Designing a minibinder against a DsrE family protein

Our target is a DsrE family protein from Pseudomonadota: MNLPRTFVALTLLLWLSPAAAESSPAGARFEQTPYGEQKVMFDFYFDEPAKINSALYWLRSFMNPLTEAPYGQAPEFMNIKVIIHGTEIVTVARHNEEKYRDAVARMRYYAQLGVEFRVCGLAAEDYGYRREDFQDFIVITPSAITELAHWQQQGYALITPQVLERRHSIESIR

Our starting design is a 71-residue minibinder: QRVPSEEEQAELMNELIDAVAASGGAPEDLFRLIDADGLGPEEVVDDFRAAQEAGMSPEDFLDALMARRRR

The predicted pose of the binder on its target:
Amino acid sequence: MNLPRTFVALTLLLWLSPAAAESSPAGARFEQTPYGEQKVMFDFYFDEPAKINSALYWLRSFMNPLTEAPYGQAPEFMNIKVIIHGTEIVTVARHNEEKYRDAVARMRYYAQLGVEFRVCGLAAEDYGYRREDFQDFIVITPSAITELAHWQQQGYALITPQVLERRHSIESIR
Amino acid sequence: QRVPSEEEQAELMNELIDAVAASGGAPEDLFRLIDADGLGPEEVVDDFRAAQEAGMSPEDFLDALMARRRR
């Protein structure tokens, strides 16, 4: 029993080539950029309410790589703020929830992860909304423009999602 | 395959939300699963529509996503 197990262990070690088994990929290389502590603000300002869905994908694309090894950051420590002041403000009015169920559900999930959703009070007034008209995870602030200036002065990076009209499926063009 | 309209995309996502609810989950559980799989919103919709055309139920599609996370 000892000899066969010792022989099998040696065989397995021989299959684990030394680090010298480096391969040279034919294409691009991967680089693990040493991302550190995050402070990020997303400026949502869209001419169509449904564009919020693609903009929320930008949030996911920011968070997910940072949660994985080697970074291992929790979203609640990424200091993520979302400023809402375009037509998409209607998606977070409670009476519209059935129409925007997917966006609201995603934003509620991100709010549970610590993402802040901050609505422009001036835009809310333009739509005739009061505080009680919004989803409970929304924070109303005096002005999105003041918010944008304030947080940049506090060292927040600014990300402005660009939501393009999708004209092709990935499969049809890859 | 044509790109689905915004309305069609919302309808497909709502079918998945409904499937999660039917198995006792919350909508948040769907987005946790989708985000863990790395799919964008358009990719989820395209993949689900293709799965429906192949005869998969929403529940089967969600099960397939869960299986892929731990390949």

The site is mostly helical and rich in arginine. The binder's first helix lies against the target's Arg101 and Asp102, its second covers the target's Ala105, Arg106 and Tyr109, and its third reaches the target's Tyr57 and, in a loop, Arg166. Every structure and binding effect here comes from computation rather than measurement. Each mutant is made from, and compared with, the best design so far, which we call the baseline. Mutations are always in the binder.

1. Introduce p.Asp18Gln and what you get is a predicted decline in binding. In the baseline, Asp18 on the binder's first helix forms a salt bridge with target Arg101. Glutamine can still hydrogen-bond, but it has no charge, so the lost attraction is a likely cause. The mutant cannot be placed reliably on the target, and we keep aspartate.

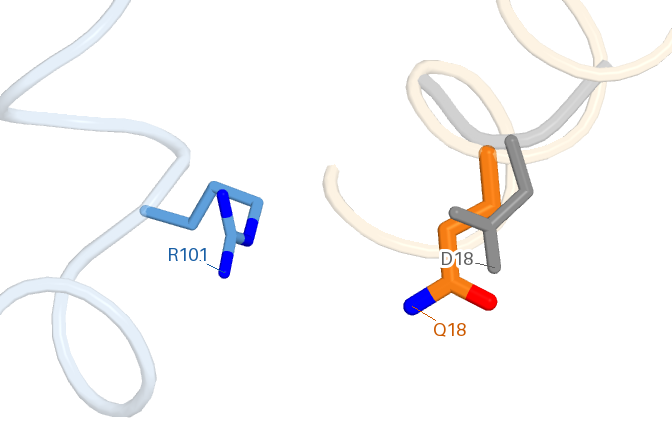
Here is p.Asp18Gln beside target Arg101, with the old side chain gray, the new one orange and the target's residues blue. Here and below, any dashes link polar atoms that lie close in one sampled model; the text follows the consensus of the predictions, so the two can differ.

2. The p.Ile17Arg and p.Asp18Glu mutant, modelled in complex with the target, is seemingly a weaker binder. Binder Ile17 normally rests against target Arg101 and Asp102. Arginine would bring positive charge near Arg101, while glutamate lengthens the neighbouring salt-bridging side chain. Either could hurt, and the modelled arrangement is too uncertain to tell us. The baseline stands.

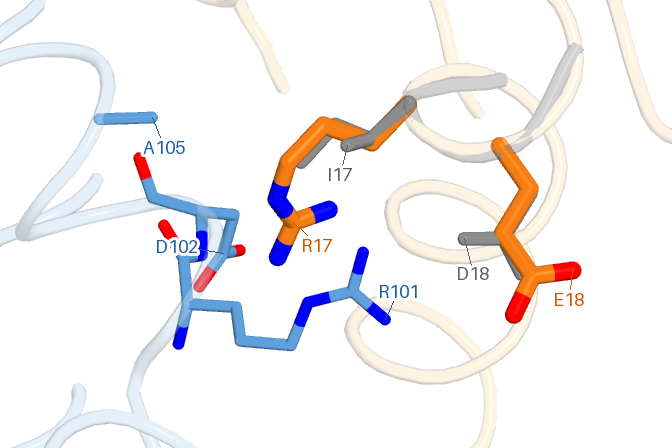
The p.Ile17Arg and p.Asp18Glu mutant is laid onto the earlier pose, by target Arg101, Asp102 and Ala105.

3. The mutant carrying p.Asp35Glu and p.Glu42Asp is expected to lose affinity for the target. On the binder's second helix, Asp35 pairs with target Arg106 and hydrogen-bonds to target Tyr110; on its third, Glu42 leans on target Arg166. Both mutations conserve charge, which suggests that reach matters at one position or both. No dependable structure emerges, and neither is kept.

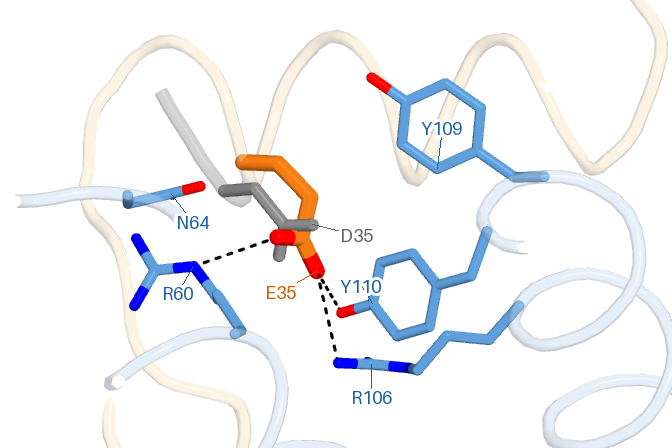
We see p.Asp35Glu among target Arg60, Asn64, Arg106, Tyr109 and Tyr110.

4. The mutation p.Arg32Gly, compared with the baseline, is predicted to reduce affinity. Arg32, in the binder's second helix, lies against target Tyr109. Glycine offers that ring no side chain and also tends to loosen helices. Both explanations are inferences, since the mutant's placement is unresolved. Arginine stays.

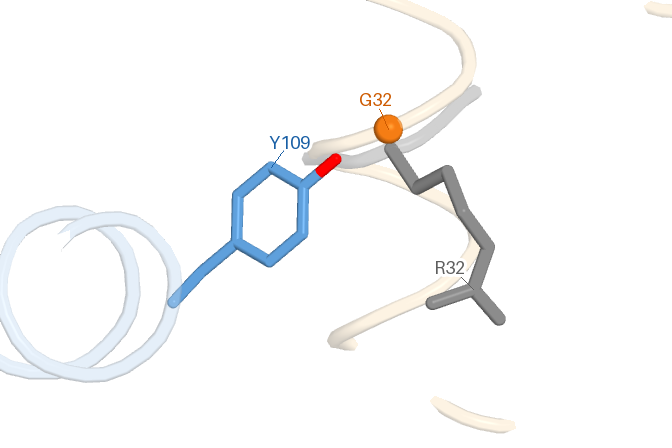
The p.Arg32Gly mutant is overlaid on the earlier pose, next to target Tyr109.

5. Introduce p.Leu39Met with p.Asp46Glu and you get no real shift in predicted binding. Leu39, in a binder loop, makes a backbone hydrogen bond with target Arg60, whereas methionine only grazes that residue. On the binder's third helix, Glu46 preserves the salt bridge to target Arg166, so a longer acid seems acceptable there. With nothing gained, the baseline is unchanged.

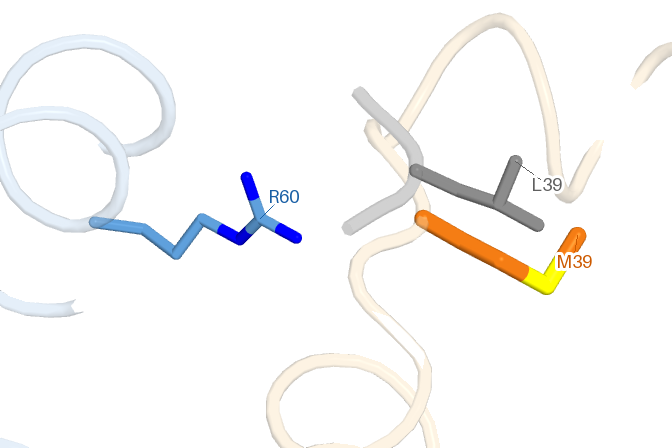
This view shows p.Leu39Met near target Arg60.

6. Modelled with the target, the p.Glu6Gln and p.Glu28Phe mutant appears to bind more weakly. Binder Glu6 sits against target Ala50, while Glu28, on the second helix, contacts target Tyr109 and hydrogen-bonds to target Gln112. Removing two negative charges may suit this arginine-rich surface poorly, but we have no trustworthy new contacts and cannot divide the blame. Both are dropped.

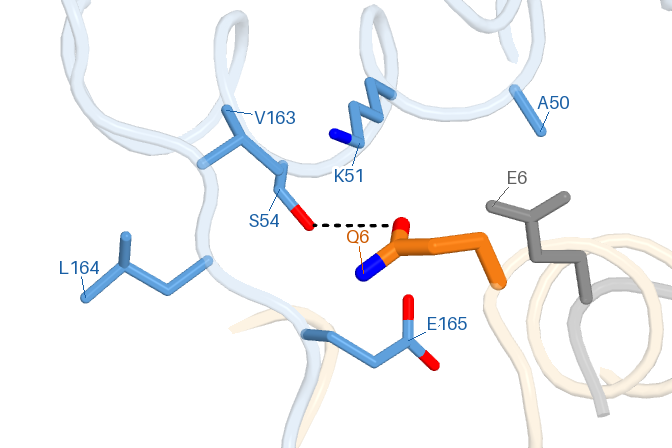
Here p.Glu6Gln appears with target Ala50, Lys51, Ser54, Val163, Leu164 and Glu165.

7. The p.Phe31Tyr and p.Arg49Ser mutant is expected to gain affinity. Phe31, on the binder's second helix, nestles among target Asp102, Ala105, Arg106 and Tyr109. Tyrosine keeps the packing against the last three and adds a hydrogen bond to the Asp102 backbone. Binder position 49 has no lasting target contact before or after, so tyrosine is the likelier contributor, though it is not tested alone. Elsewhere, binder Glu6, Arg32 and Asp35 gain hydrogen bonds to target Ser54, Gln112 and Tyr109 respectively, while Asp35 lets go of target Arg60, Asn64 and Arg106. Both mutations enter the baseline.

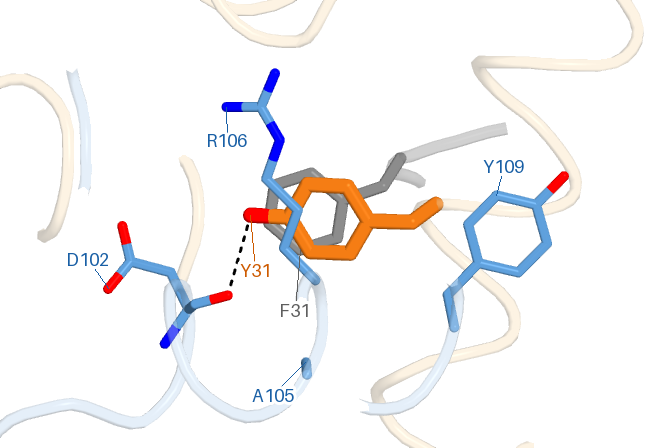
We see p.Phe31Tyr amid target Asp102, Ala105, Arg106 and Tyr109.

8. Against this new baseline, p.Glu28Met is predicted to reduce affinity sharply. Binder Glu28 now lies along target Arg108 and Tyr109. Methionine is similarly long but neutral, so it may forfeit a favorable charge near the arginine, even though no salt bridge is seen. The mutant finds no convincing position on the target, and we keep glutamate.

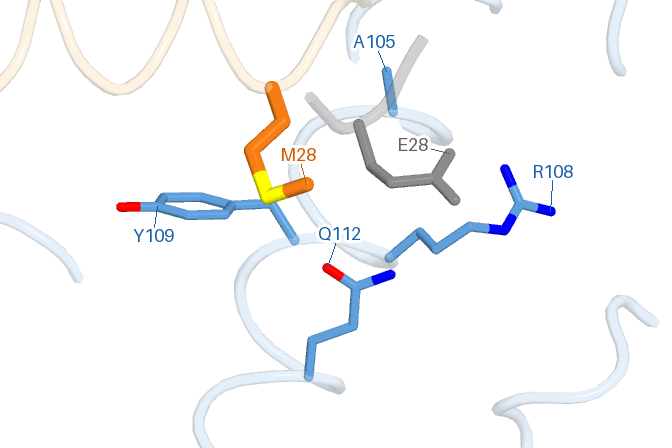
Target Ala105, Arg108, Tyr109 and Gln112 are drawn around p.Glu28Met.

9. Introduce p.Glu28Met together with p.Arg32Ala and what you get is a steep decline in predicted binding. Besides the loss of the acid near target Arg108, alanine removes the side chain that hydrogen-bonds to target Gln112. The new contacts are uncertain, and since methionine alone is already very costly, we learn little about alanine. Neither goes forward.

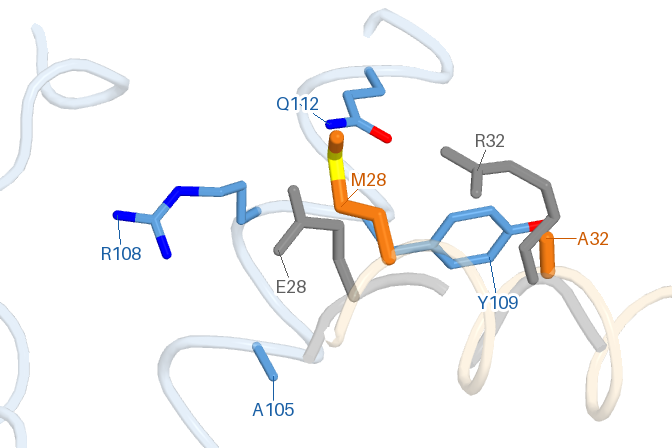
The p.Glu28Met and p.Arg32Ala mutant is set onto the earlier pose, with target Ala105, Arg108, Tyr109 and Gln112.

10. The p.Asp18Tyr and p.Pro41Gln mutant, as modelled, is seemingly a far weaker binder. Tyrosine cannot reproduce binder Asp18's salt bridge with target Arg101. Glutamine replaces a compact, rigid proline that sits against target Arg106 from the binder's third helix. Either loss could matter, and there is no reliable complex to inspect. We leave both behind.

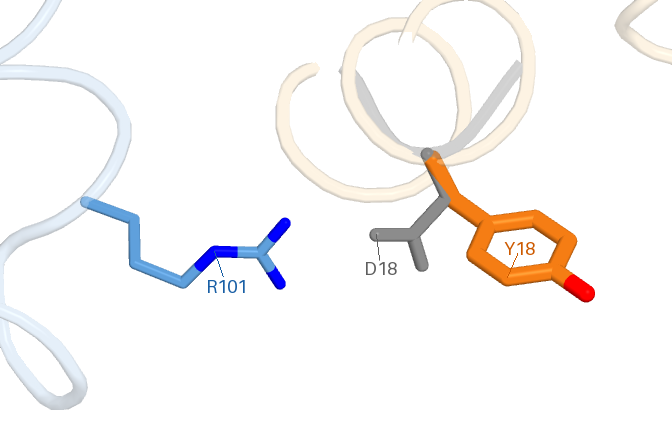
Here p.Asp18Tyr is superimposed on the earlier pose, beside target Arg101.

11. The p.Arg2Met and p.Tyr31Gln mutant is expected to lose a great deal of affinity. Arg2, in the binder's opening loop, has no persistent target partner, whereas binder Tyr31 contacts target Asp102, Ala105, Arg106 and Tyr109. Losing that broad aromatic ring is the more plausible cause, although the mutations come together and the mutant's geometry is doubtful. The baseline holds.

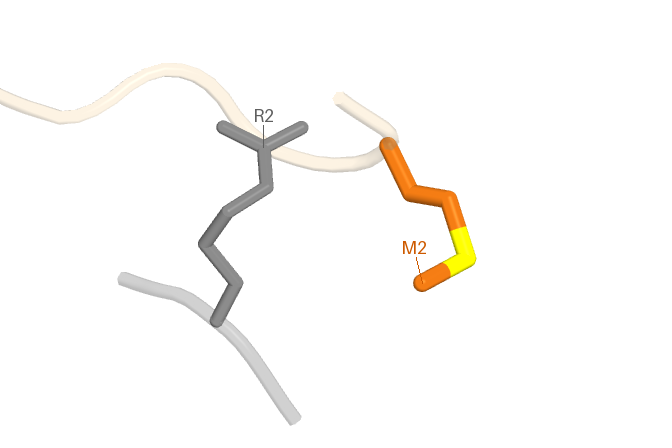
The mutation p.Arg2Met is laid onto the earlier pose, with no target residue close enough to draw.

12. The mutation p.Ala10Ser, compared with the baseline, is predicted to enhance affinity greatly. Ala10, on the binder's first helix, only brushes target Asp102. Serine adds a hydroxyl and hydrogen-bonds to it, apparently supplying a polar partner with very little extra bulk. Farther away, binder Glu42 gains a salt bridge with target Arg60 as binder Leu39 loses its backbone bond to that arginine, so the benefit may extend beyond one bond. This becomes our baseline.

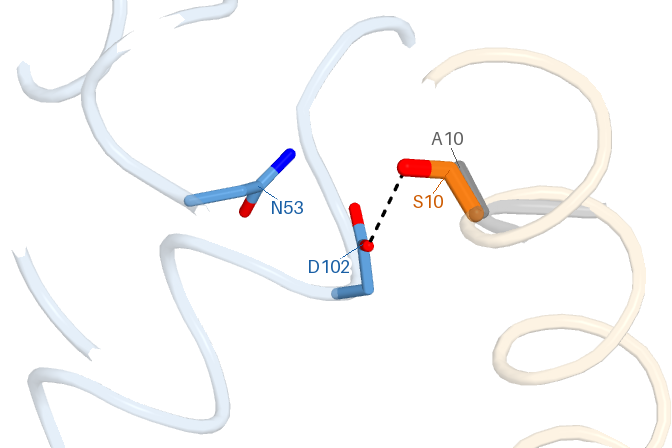
This view shows p.Ala10Ser with target Asn53 and Asp102.

13. Introduce p.Arg32Ala alone and you get essentially no shift in predicted binding. Alanine still touches target Tyr109, and the hydrogen bond to target Gln112 disappears at little apparent cost. Why should glycine fare worse? Perhaps a methyl group is enough to support the helix and meet the ring, though the two are tested on different baselines. We retain arginine.

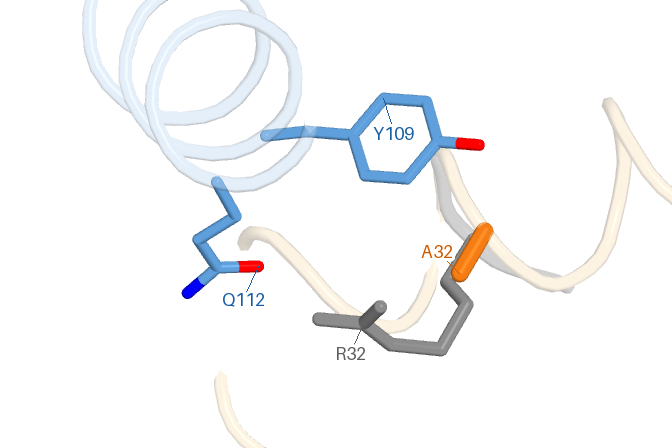
Here is p.Arg32Ala beside target Tyr109 and Gln112.

14. The p.Gln1Ser mutant, modelled in complex, is seemingly no different as a binder. The binder's first residue scarcely reaches target Ser169, and serine there has no consistent contact, as you might expect at a loose chain end. Binder Ser10 picks up a hydrogen bond to target Asn53 without evident benefit. The baseline remains.

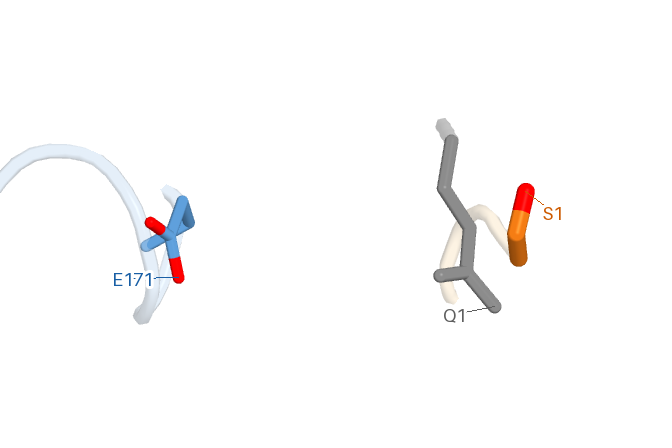
We see p.Gln1Ser with target Glu171.

15. The p.Arg32Ile and p.Glu42Asp mutant is expected to lose much of its affinity. Isoleucine keeps the contact with target Tyr109 and loses the bond to target Gln112, much as the tolerated alanine does. Binder Glu42 rests on target Tyr57 and bridges target Arg60 and Arg106, but the shorter aspartate pairs with target Arg166 instead. Binder Pro41 and Glu43 also lose their holds on target Arg106 and Arg60, while binder Asp35 and Leu39 take up Arg60. This points toward the shortened acid, although branched isoleucine could also disturb its helix. Neither is adopted.

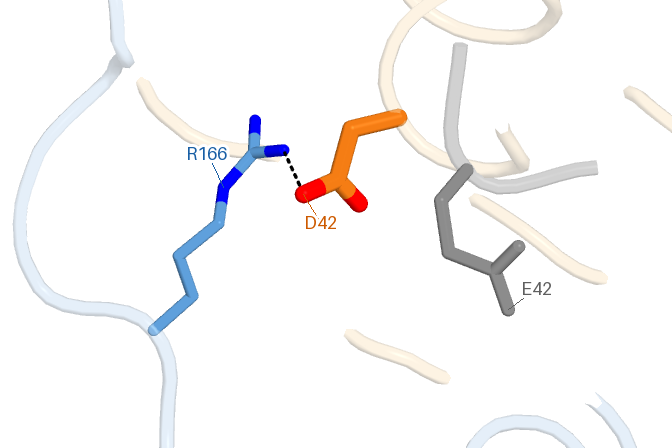
Here p.Glu42Asp appears by target Arg166, with the old binder laid onto the new pose.

16. Together, p.Leu12Phe and p.Glu28Met are predicted to reduce affinity far below the baseline's. Binder position 12 has no stable target contact either way. Met28 touches target Tyr109 and Gln112 but leaves target Arg108. Binder Ile17, Tyr31 and Arg32 lose contacts with target Arg101, Tyr109 and Gln112 respectively, and binder Glu7 approaches the like-charged target Glu48. New packing by binder Glu6 and Met13 apparently cannot compensate, and we discard the pair.

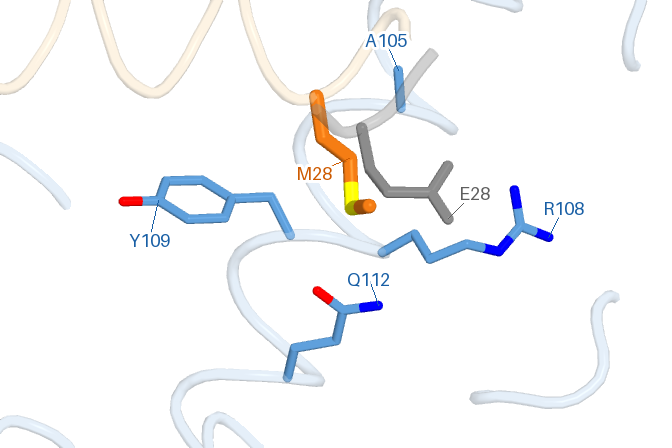
This close-up places p.Glu28Met among target Ala105, Arg108, Tyr109 and Gln112.

17. Introduce p.Glu28Met by itself on this baseline and what you get is a large predicted decline in binding. Methionine keeps glutamate's contacts with target Arg108 and Tyr109 and even adds target Gln112, so the contacts do not explain the result. Loss of negative charge is a reasonable inference, and it fits every mutant at this position, including the one with phenylalanine. Glutamate stays.

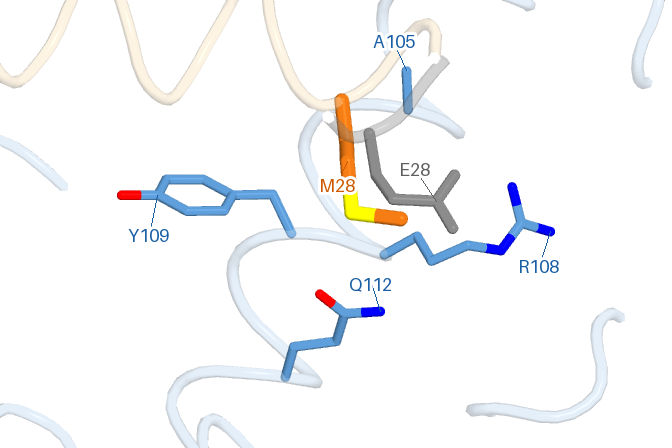
The mutation p.Glu28Met is shown with target Ala105, Arg108, Tyr109 and Gln112.

The best design, then, is mutant 12, which carries p.Ala10Ser, p.Phe31Tyr and p.Arg49Ser. Its interface is modelled with confidence, and it is predicted to bind far better than the starting design.

Here is its sequence: QRVPSEEEQSELMNELIDAVAASGGAPEDLYRLIDADGLGPEEVVDDFSAAQEAGMSPEDFLDALMARRRR

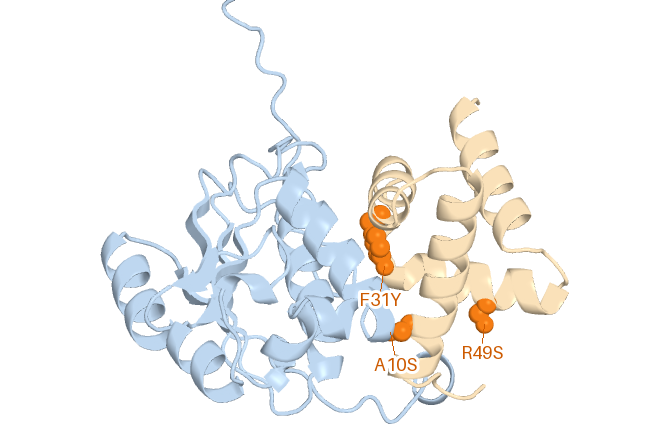
The whole final complex shows the target in pale blue, the binder in pale orange and the side chains that differ from the start as orange spheres.

So what does this target want? Around its Asp102, the predictions favor hydrogen-bond donors: a small serine at binder position 10, and Asn14 and Tyr31 reaching the target backbone. That tyrosine also supplies a ring to lie against target Ala105, Arg106 and Tyr109, while binder Ile17 provides nonpolar packing against target Arg101 and Asp102.

Around this centre, the predictions favor binder acids facing target arginines: Asp18 at Arg101, Glu28 beside Arg108, Glu42 between Arg60 and Arg106, and Glu43 at Arg60. They argue against neutral replacements at binder positions 18 and 28 and against glycine at 32, although alanine is tolerated there, as is serine at position 1. Less certainly, because the evidence comes from paired mutations, they also argue against removing the ring at 31 or shortening the acid at 42.